How could a small binding protein grip a surface that was part helix and part strand, with greasy side chains next to charges and exposed backbone? Burying the greasy parts meant pushing water away from their polar neighbors, which would then need new partners. That was the problem posed by this site on a phage protein from Cellulosilyticum, and the binder was a nanobody. Nothing here was measured: every structure and every effect on binding came from computation.

The target sequence: MINELMIGISQALDATFSDVEIHTDQIKQGLVEPCFFIMLLIPSQEQVLGPRFYRENTFDIHYFPKTDNTSEINDVADKLMNTLEYIKFDGGLLRGTKMHSETVAGVLHFFVDYNFHTIKDTITNPYMEQLKVKGKVRNSE

The starting nanobody: EVQLVESGGGLVQAGESLRLSCAASGSDSVIIRMGWYRQPPGKQREGVAAIKLDGTTTYAESVKGRFAISKANAKNTVYLQMNSLRPEDTAVYYCKVRYVFGSYWGQGTQVTVSS

Residues were numbered sequentially along each chain, without an antibody numbering scheme. On the target, a helix presented Met6, Ile7, Ser10, Gln11 and Asp14, a loop through Ser18 and Val20 led into a strand with Glu21, Ile22 and His23, and another strand supplied Lys88. Each candidate carried mutations in the nanobody and was compared with the template, the best design up to that point.

We begin in CDR1 with I32S. The original isoleucine lay against Ser10, Gln11 and Asp14 of the target helix. The predicted effect was strongly negative, and the candidate could not be placed on the target with confidence. Serine is small and polar, so it probably left uncovered a stretch of helix that the branched hydrocarbon had fitted.

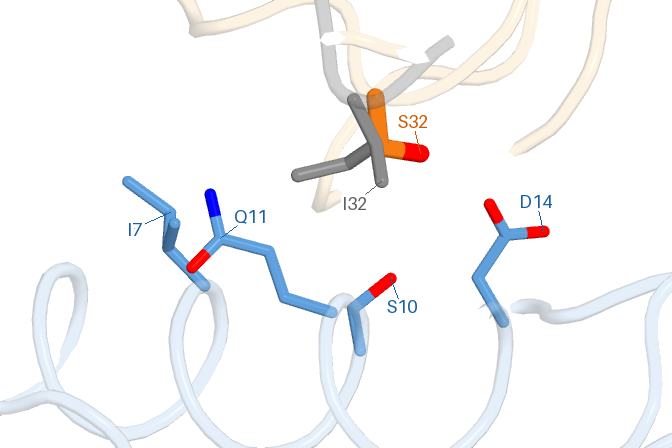
I32S beside the target's Ile7, Ser10, Gln11 and Asp14, with the old side chain in gray, the new one in orange and target residues in blue. Here and below, any dashes link polar atoms that lie close in one sampled model; the text counts only contacts that most of the models share.

I32L+K96R altered that same helix contact along with a CDR3 lysine that formed a salt bridge to the target's Glu21. This candidate ranked far lower. Leu32 kept Ser10 and Gln11 but lost Asp14, while Arg96 bridged to the target's Asp19 and Glu21 and hydrogen-bonded to the Ser18 backbone. The nanobody's Val100 and Phe101 gained contacts, but its Val30, Arg33 and Val100 lost packing against the helix. The binder seemed to have shifted, although neither mutation could be blamed individually.

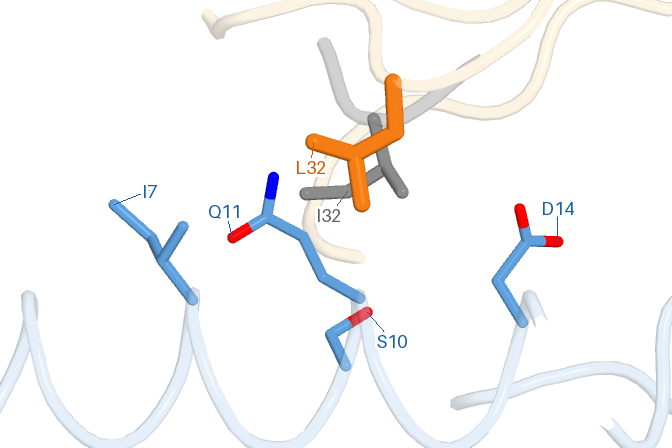
I32L with the target's Ile7, Ser10, Gln11 and Asp14.

F101V replaced a CDR3 phenylalanine that only grazed the target from Ile22 to Asp25. The ranking was essentially unchanged, and the starting design remained the template. Valine settled against the target's His23 and Thr24, which suggested that the aromatic ring had offered little that a smaller side chain could not.

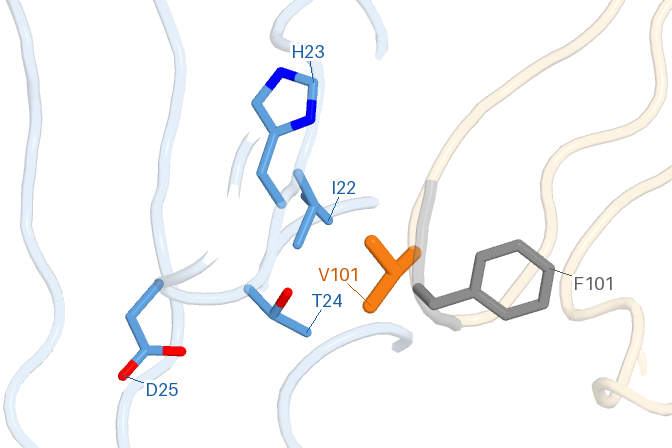
F101V with the target's Ile22, His23, Thr24 and Asp25.

G102S+S103G exchanged two neighbors in CDR3. The glycine had lightly brushed the target's Ile22 and His23, and the serine had hydrogen-bonded to Glu21. The modelled interaction got weaker. Ser102 found a hydrogen bond to His23, but Gly103 had no hydroxyl to offer Glu21. The new bond may have been a poor trade, or the loop may have needed glycine's flexibility at 102.

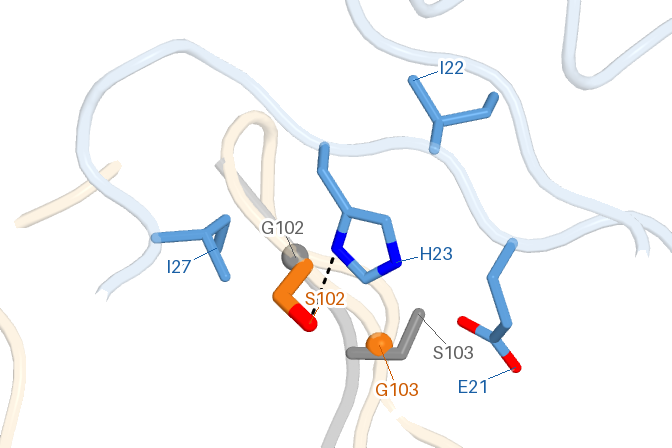
G102S+S103G with the target's Glu21, Ile22, His23 and Ile27.

G55D+F101S combined a change at a CDR2 glycine, which had no lasting contact with the target, with another replacement of the lightly touching Phe101. The pair was predicted to bind better and became the template. Asp55 made no lasting contact either, and Ser101 skimmed the same stretch from Ile22 to Asp25. The contacts did not explain the gain, and the credit could not be divided.

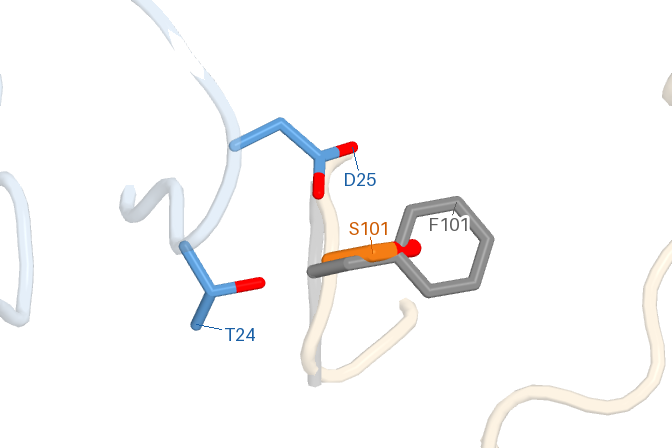
F101S with the target's Thr24 and Asp25.

S101D+Y104R changed that new serine, along with a CDR3 tyrosine that stayed clear of the target. The predicted effect was neutral, so the template stood. Asp101 rested on the target's Thr24, hydrogen-bonded to its backbone and formed a salt bridge with Lys28. The backbones of the nanobody's Gly102 and Ser103 also gained hydrogen bonds, while Arg104 found no steady partner. A longer list of contacts had brought no net benefit.

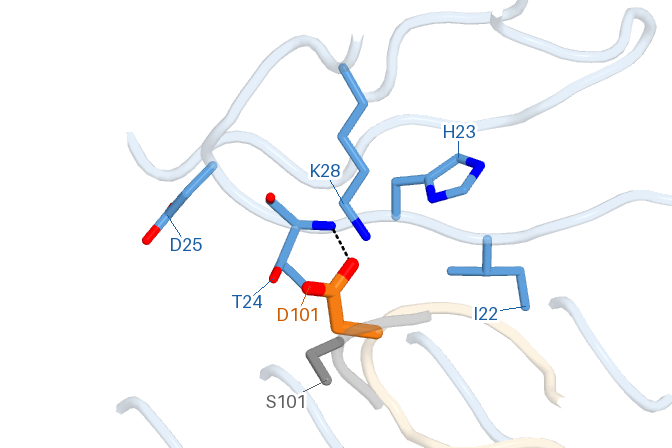
S101D with the target's Ile22, His23, Thr24, Asp25 and Lys28.

D54G removed the CDR2 carboxylate that paired with the target's Lys88. The result was a poorer predicted binder. Glycine made no persistent contact, so the likely cost was the lost salt bridge, which had attached the nanobody to a separate part of the target.

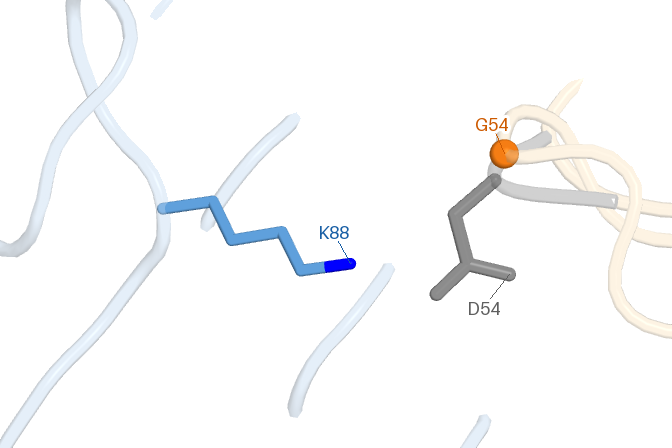
D54G with the target's Lys88.

R98W put tryptophan in place of a CDR3 arginine that lay against the target's Asp14 and Ile22, formed a salt bridge with Asp14 and hydrogen-bonded to the Val20 backbone. The candidate was predicted to bind far worse, and no reliable arrangement of the complex emerged. Arginine combines a flexible hydrocarbon stem with a charged tip rich in hydrogen-bond donors. A rigid, neutral ring presumably could not serve both the acid and the backbone.

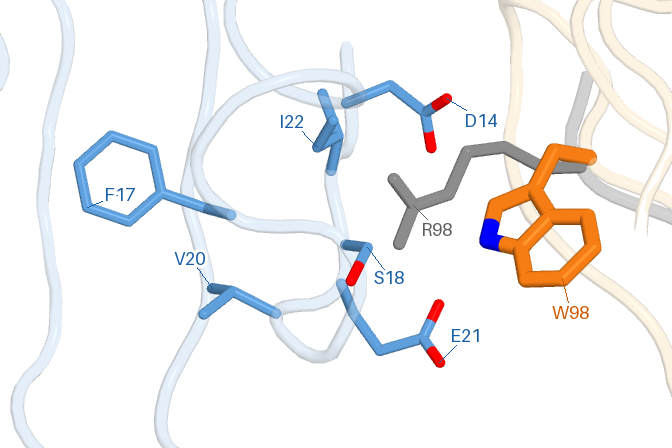
R98W laid onto the earlier design's pose, with the target's Asp14, Ser18, Val20 and Ile22.

K52Y changed a CDR2 lysine that sat at the fringe of the target's Asp14 and Ala15. It ranked lower. Tyrosine only brushed Asp14 and added no firm packing. Even without a salt bridge, the lysine's positive charge may have been useful near that acid.

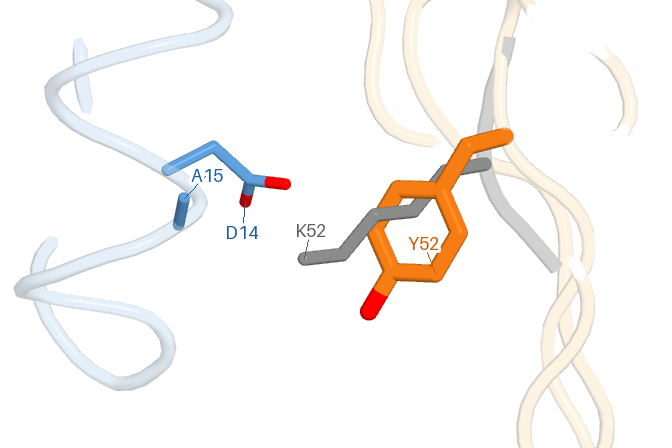
K52Y with the target's Asp14 and Ala15.

R33F+S101T replaced the CDR1 arginine that leaned on the target's Asp14, paired with its charge and hydrogen-bonded to the Ser18 backbone. It also added a methyl group to the loosely engaged Ser101. The predicted effect was strongly negative, with no dependable binding geometry. Losing the arginine was the more plausible cause, since phenylalanine can make neither polar interaction, but the threonine was not tested separately.

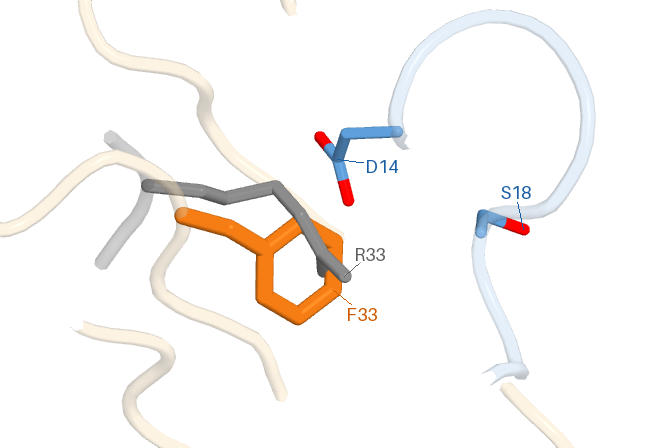
R33F with the target's Asp14 and Ser18.

L53V shortened a CDR2 leucine that made only glancing contact with the target's Ile7 and Gln11. The modelled interaction got much weaker. Valine grazed Gln11 alone, and the nanobody's Arg98 lost its packing against Asp14. The direct contacts seemed too slight to explain so large a drop, so leucine may have helped to position neighboring residues.

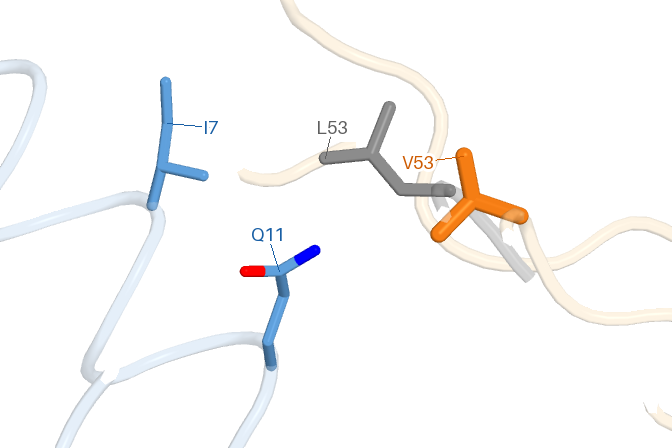
L53V with the target's Ile7 and Gln11.

S103K exchanged the serine that hydrogen-bonded to the target's Glu21 for a long, positively charged side chain. This was a far poorer predicted binder, and its position on the target was uncertain. Lysine attracts glutamate in principle, but it may have been too long for this spot, or too close to the nanobody's Lys96, which already paired with that acid.

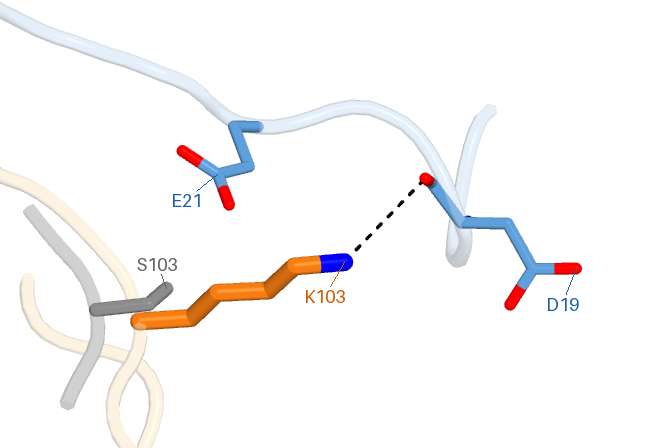
S103K with the target's Asp19 and Glu21.

R98P returned to the arginine that linked the target's Asp14, Val20 and Ile22. The candidate ranked far lower and gave no trustworthy complex. Proline could also have distorted the backbone, but with two such different replacements faring alike, the simplest inference was that the site needed arginine's reach, charge and hydrogen bonds.

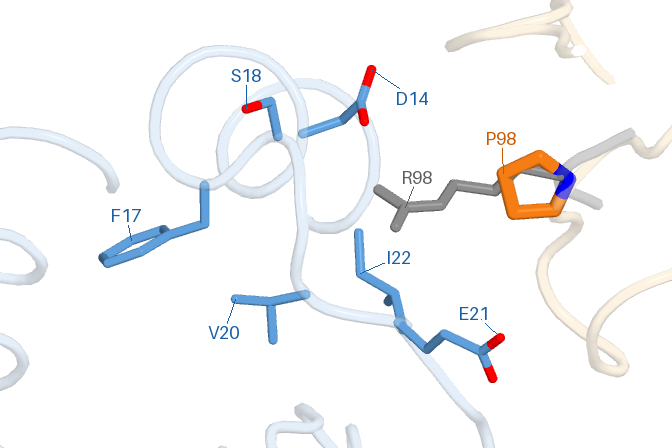
R98P with the target's Asp14, Ser18, Val20 and Ile22.

I32L+S103T made two conservative changes, at the isoleucine on the target helix and the serine bonded to the target's Glu21. The pair was predicted to bind much worse, with no well-defined placement. Both candidates containing Leu32 had now dropped steeply, hinting that isoleucine's shape mattered as well as its greasiness. Leucine was never tried alone, however, and threonine's extra methyl could have crowded position 103.

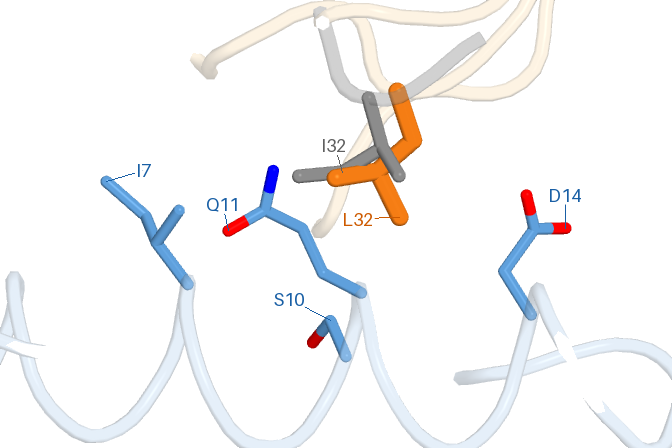
I32L with the target's Ile7, Ser10, Gln11 and Asp14.

V30T swapped a methyl for a hydroxyl on the CDR1 valine that rested against the target's Ile7. The predicted effect was positive, and this candidate became the template. Threonine kept the contact, and the nanobody's Ile32 now reached Ile7 as well. With nearly valine's shape but more polarity, threonine may have let the loop sit more snugly on the helix.

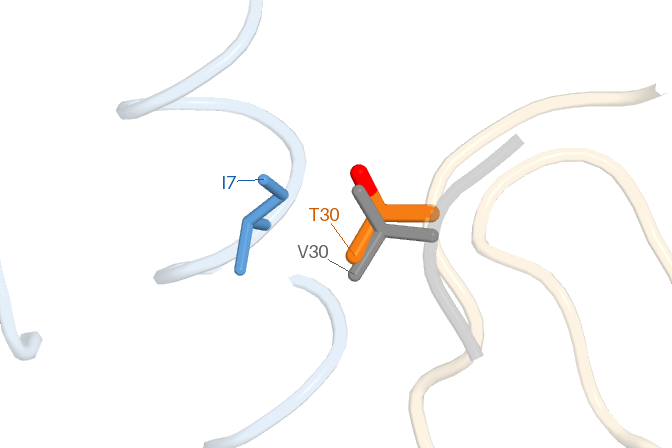
V30T with the target's Ile7.

S101D was then tried alone. In this template, the backbone of Ser101 hydrogen-bonded to the backbone of the target's Thr24. The modelled interaction got weaker. Aspartate again lay against Thr24, bonded to its backbone and bridged to Lys28, and the nanobody's Gly102 gained a backbone bond with the target's Ile22. The main-chain pairing at 101 was gone, though, and an exposed salt bridge may not have repaid that loss. The earlier neutral result had involved a different template and an accompanying mutation.

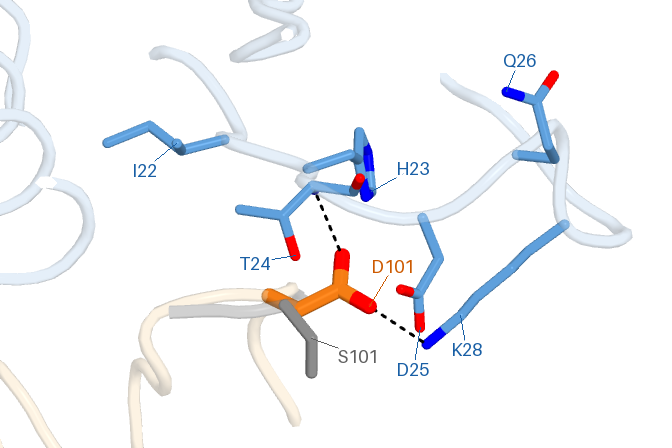
S101D with the target's Ile22, His23, Thr24, Asp25 and Lys28.

S101P placed a ring at the same serine, whose backbone paired with the target's Thr24. It ranked far lower. Proline pressed against the target's His23 and Thr24, and the nanobody's Gly102 bonded to the Ile22 backbone, but the Thr24 hydrogen bond vanished and Ile32 lost its contact with the target's Ile7. Proline lacks a backbone NH and restricts the chain, either of which could have upset the fit.

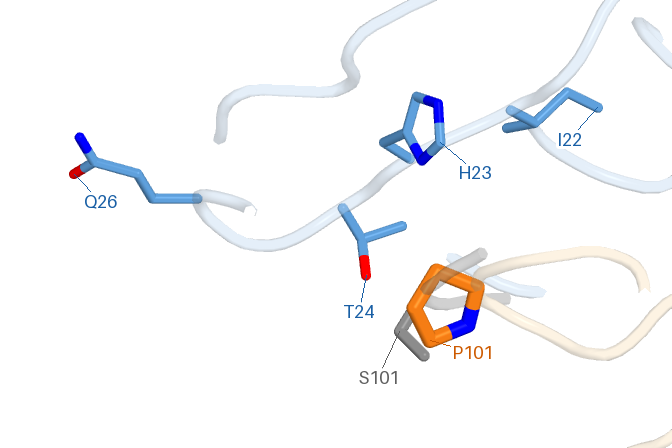
S101P with the target's Ile22, His23, Thr24 and Gln26.

The best design overall therefore carried V30T+G55D+F101S. It ranked far higher than the starting nanobody, and its predicted interface was moderately confident.

Its sequence: EVQLVESGGGLVQAGESLRLSCAASGSDSTIIRMGWYRQPPGKQREGVAAIKLDDTTTYAESVKGRFAISKANAKNTVYLQMNSLRPEDTAVYYCKVRYVSGSYWGQGTQVTVSS

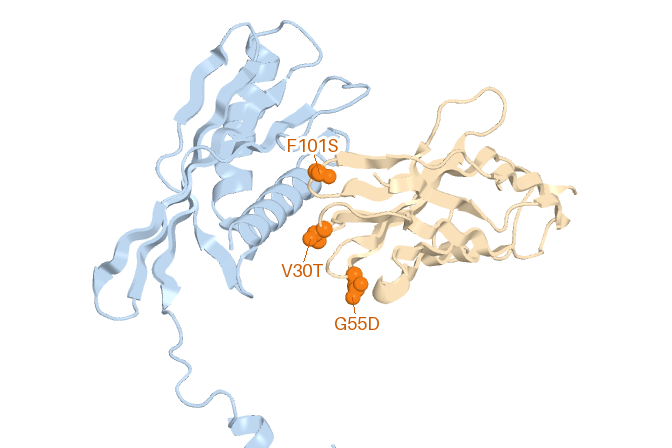
The final complex, with the target in pale blue, the nanobody in pale orange and the side chains that differ from the start as orange spheres.

So what did this target want? Along its helix, the predictions favored compact, branched side chains on the binder: threonine at 30 against Ile7, isoleucine at 32 spanning Ile7 to Asp14, and leucine at 53 on the margin. Val100, which was never varied, covered the target's Met6, Ile7 and Ser10. At the center, they favored arginines at 33 and 98, each pairing with the target's Asp14 and bonding to its loop backbone, with Lys52 nearby. Further out, the binder's Asp54 met the target's Lys88, and its Lys96 and Ser103 met Glu21.

Along the target's strand, the favored CDR3 had small residues, Ser101, Gly102 and Ser103, with the backbone of 101 free to pair with Thr24. Serine at 101 had arrived together with Asp55, so its own share of the gain stayed uncertain. The predictions argued against replacing either arginine with a neutral ring, shrinking Ile32 or Leu53, removing the charge at 52 or 54, and placing lysine at 103 or proline at 101. They also gave no reason to chase extra salt bridges at the rim when these came at the expense of the existing fit.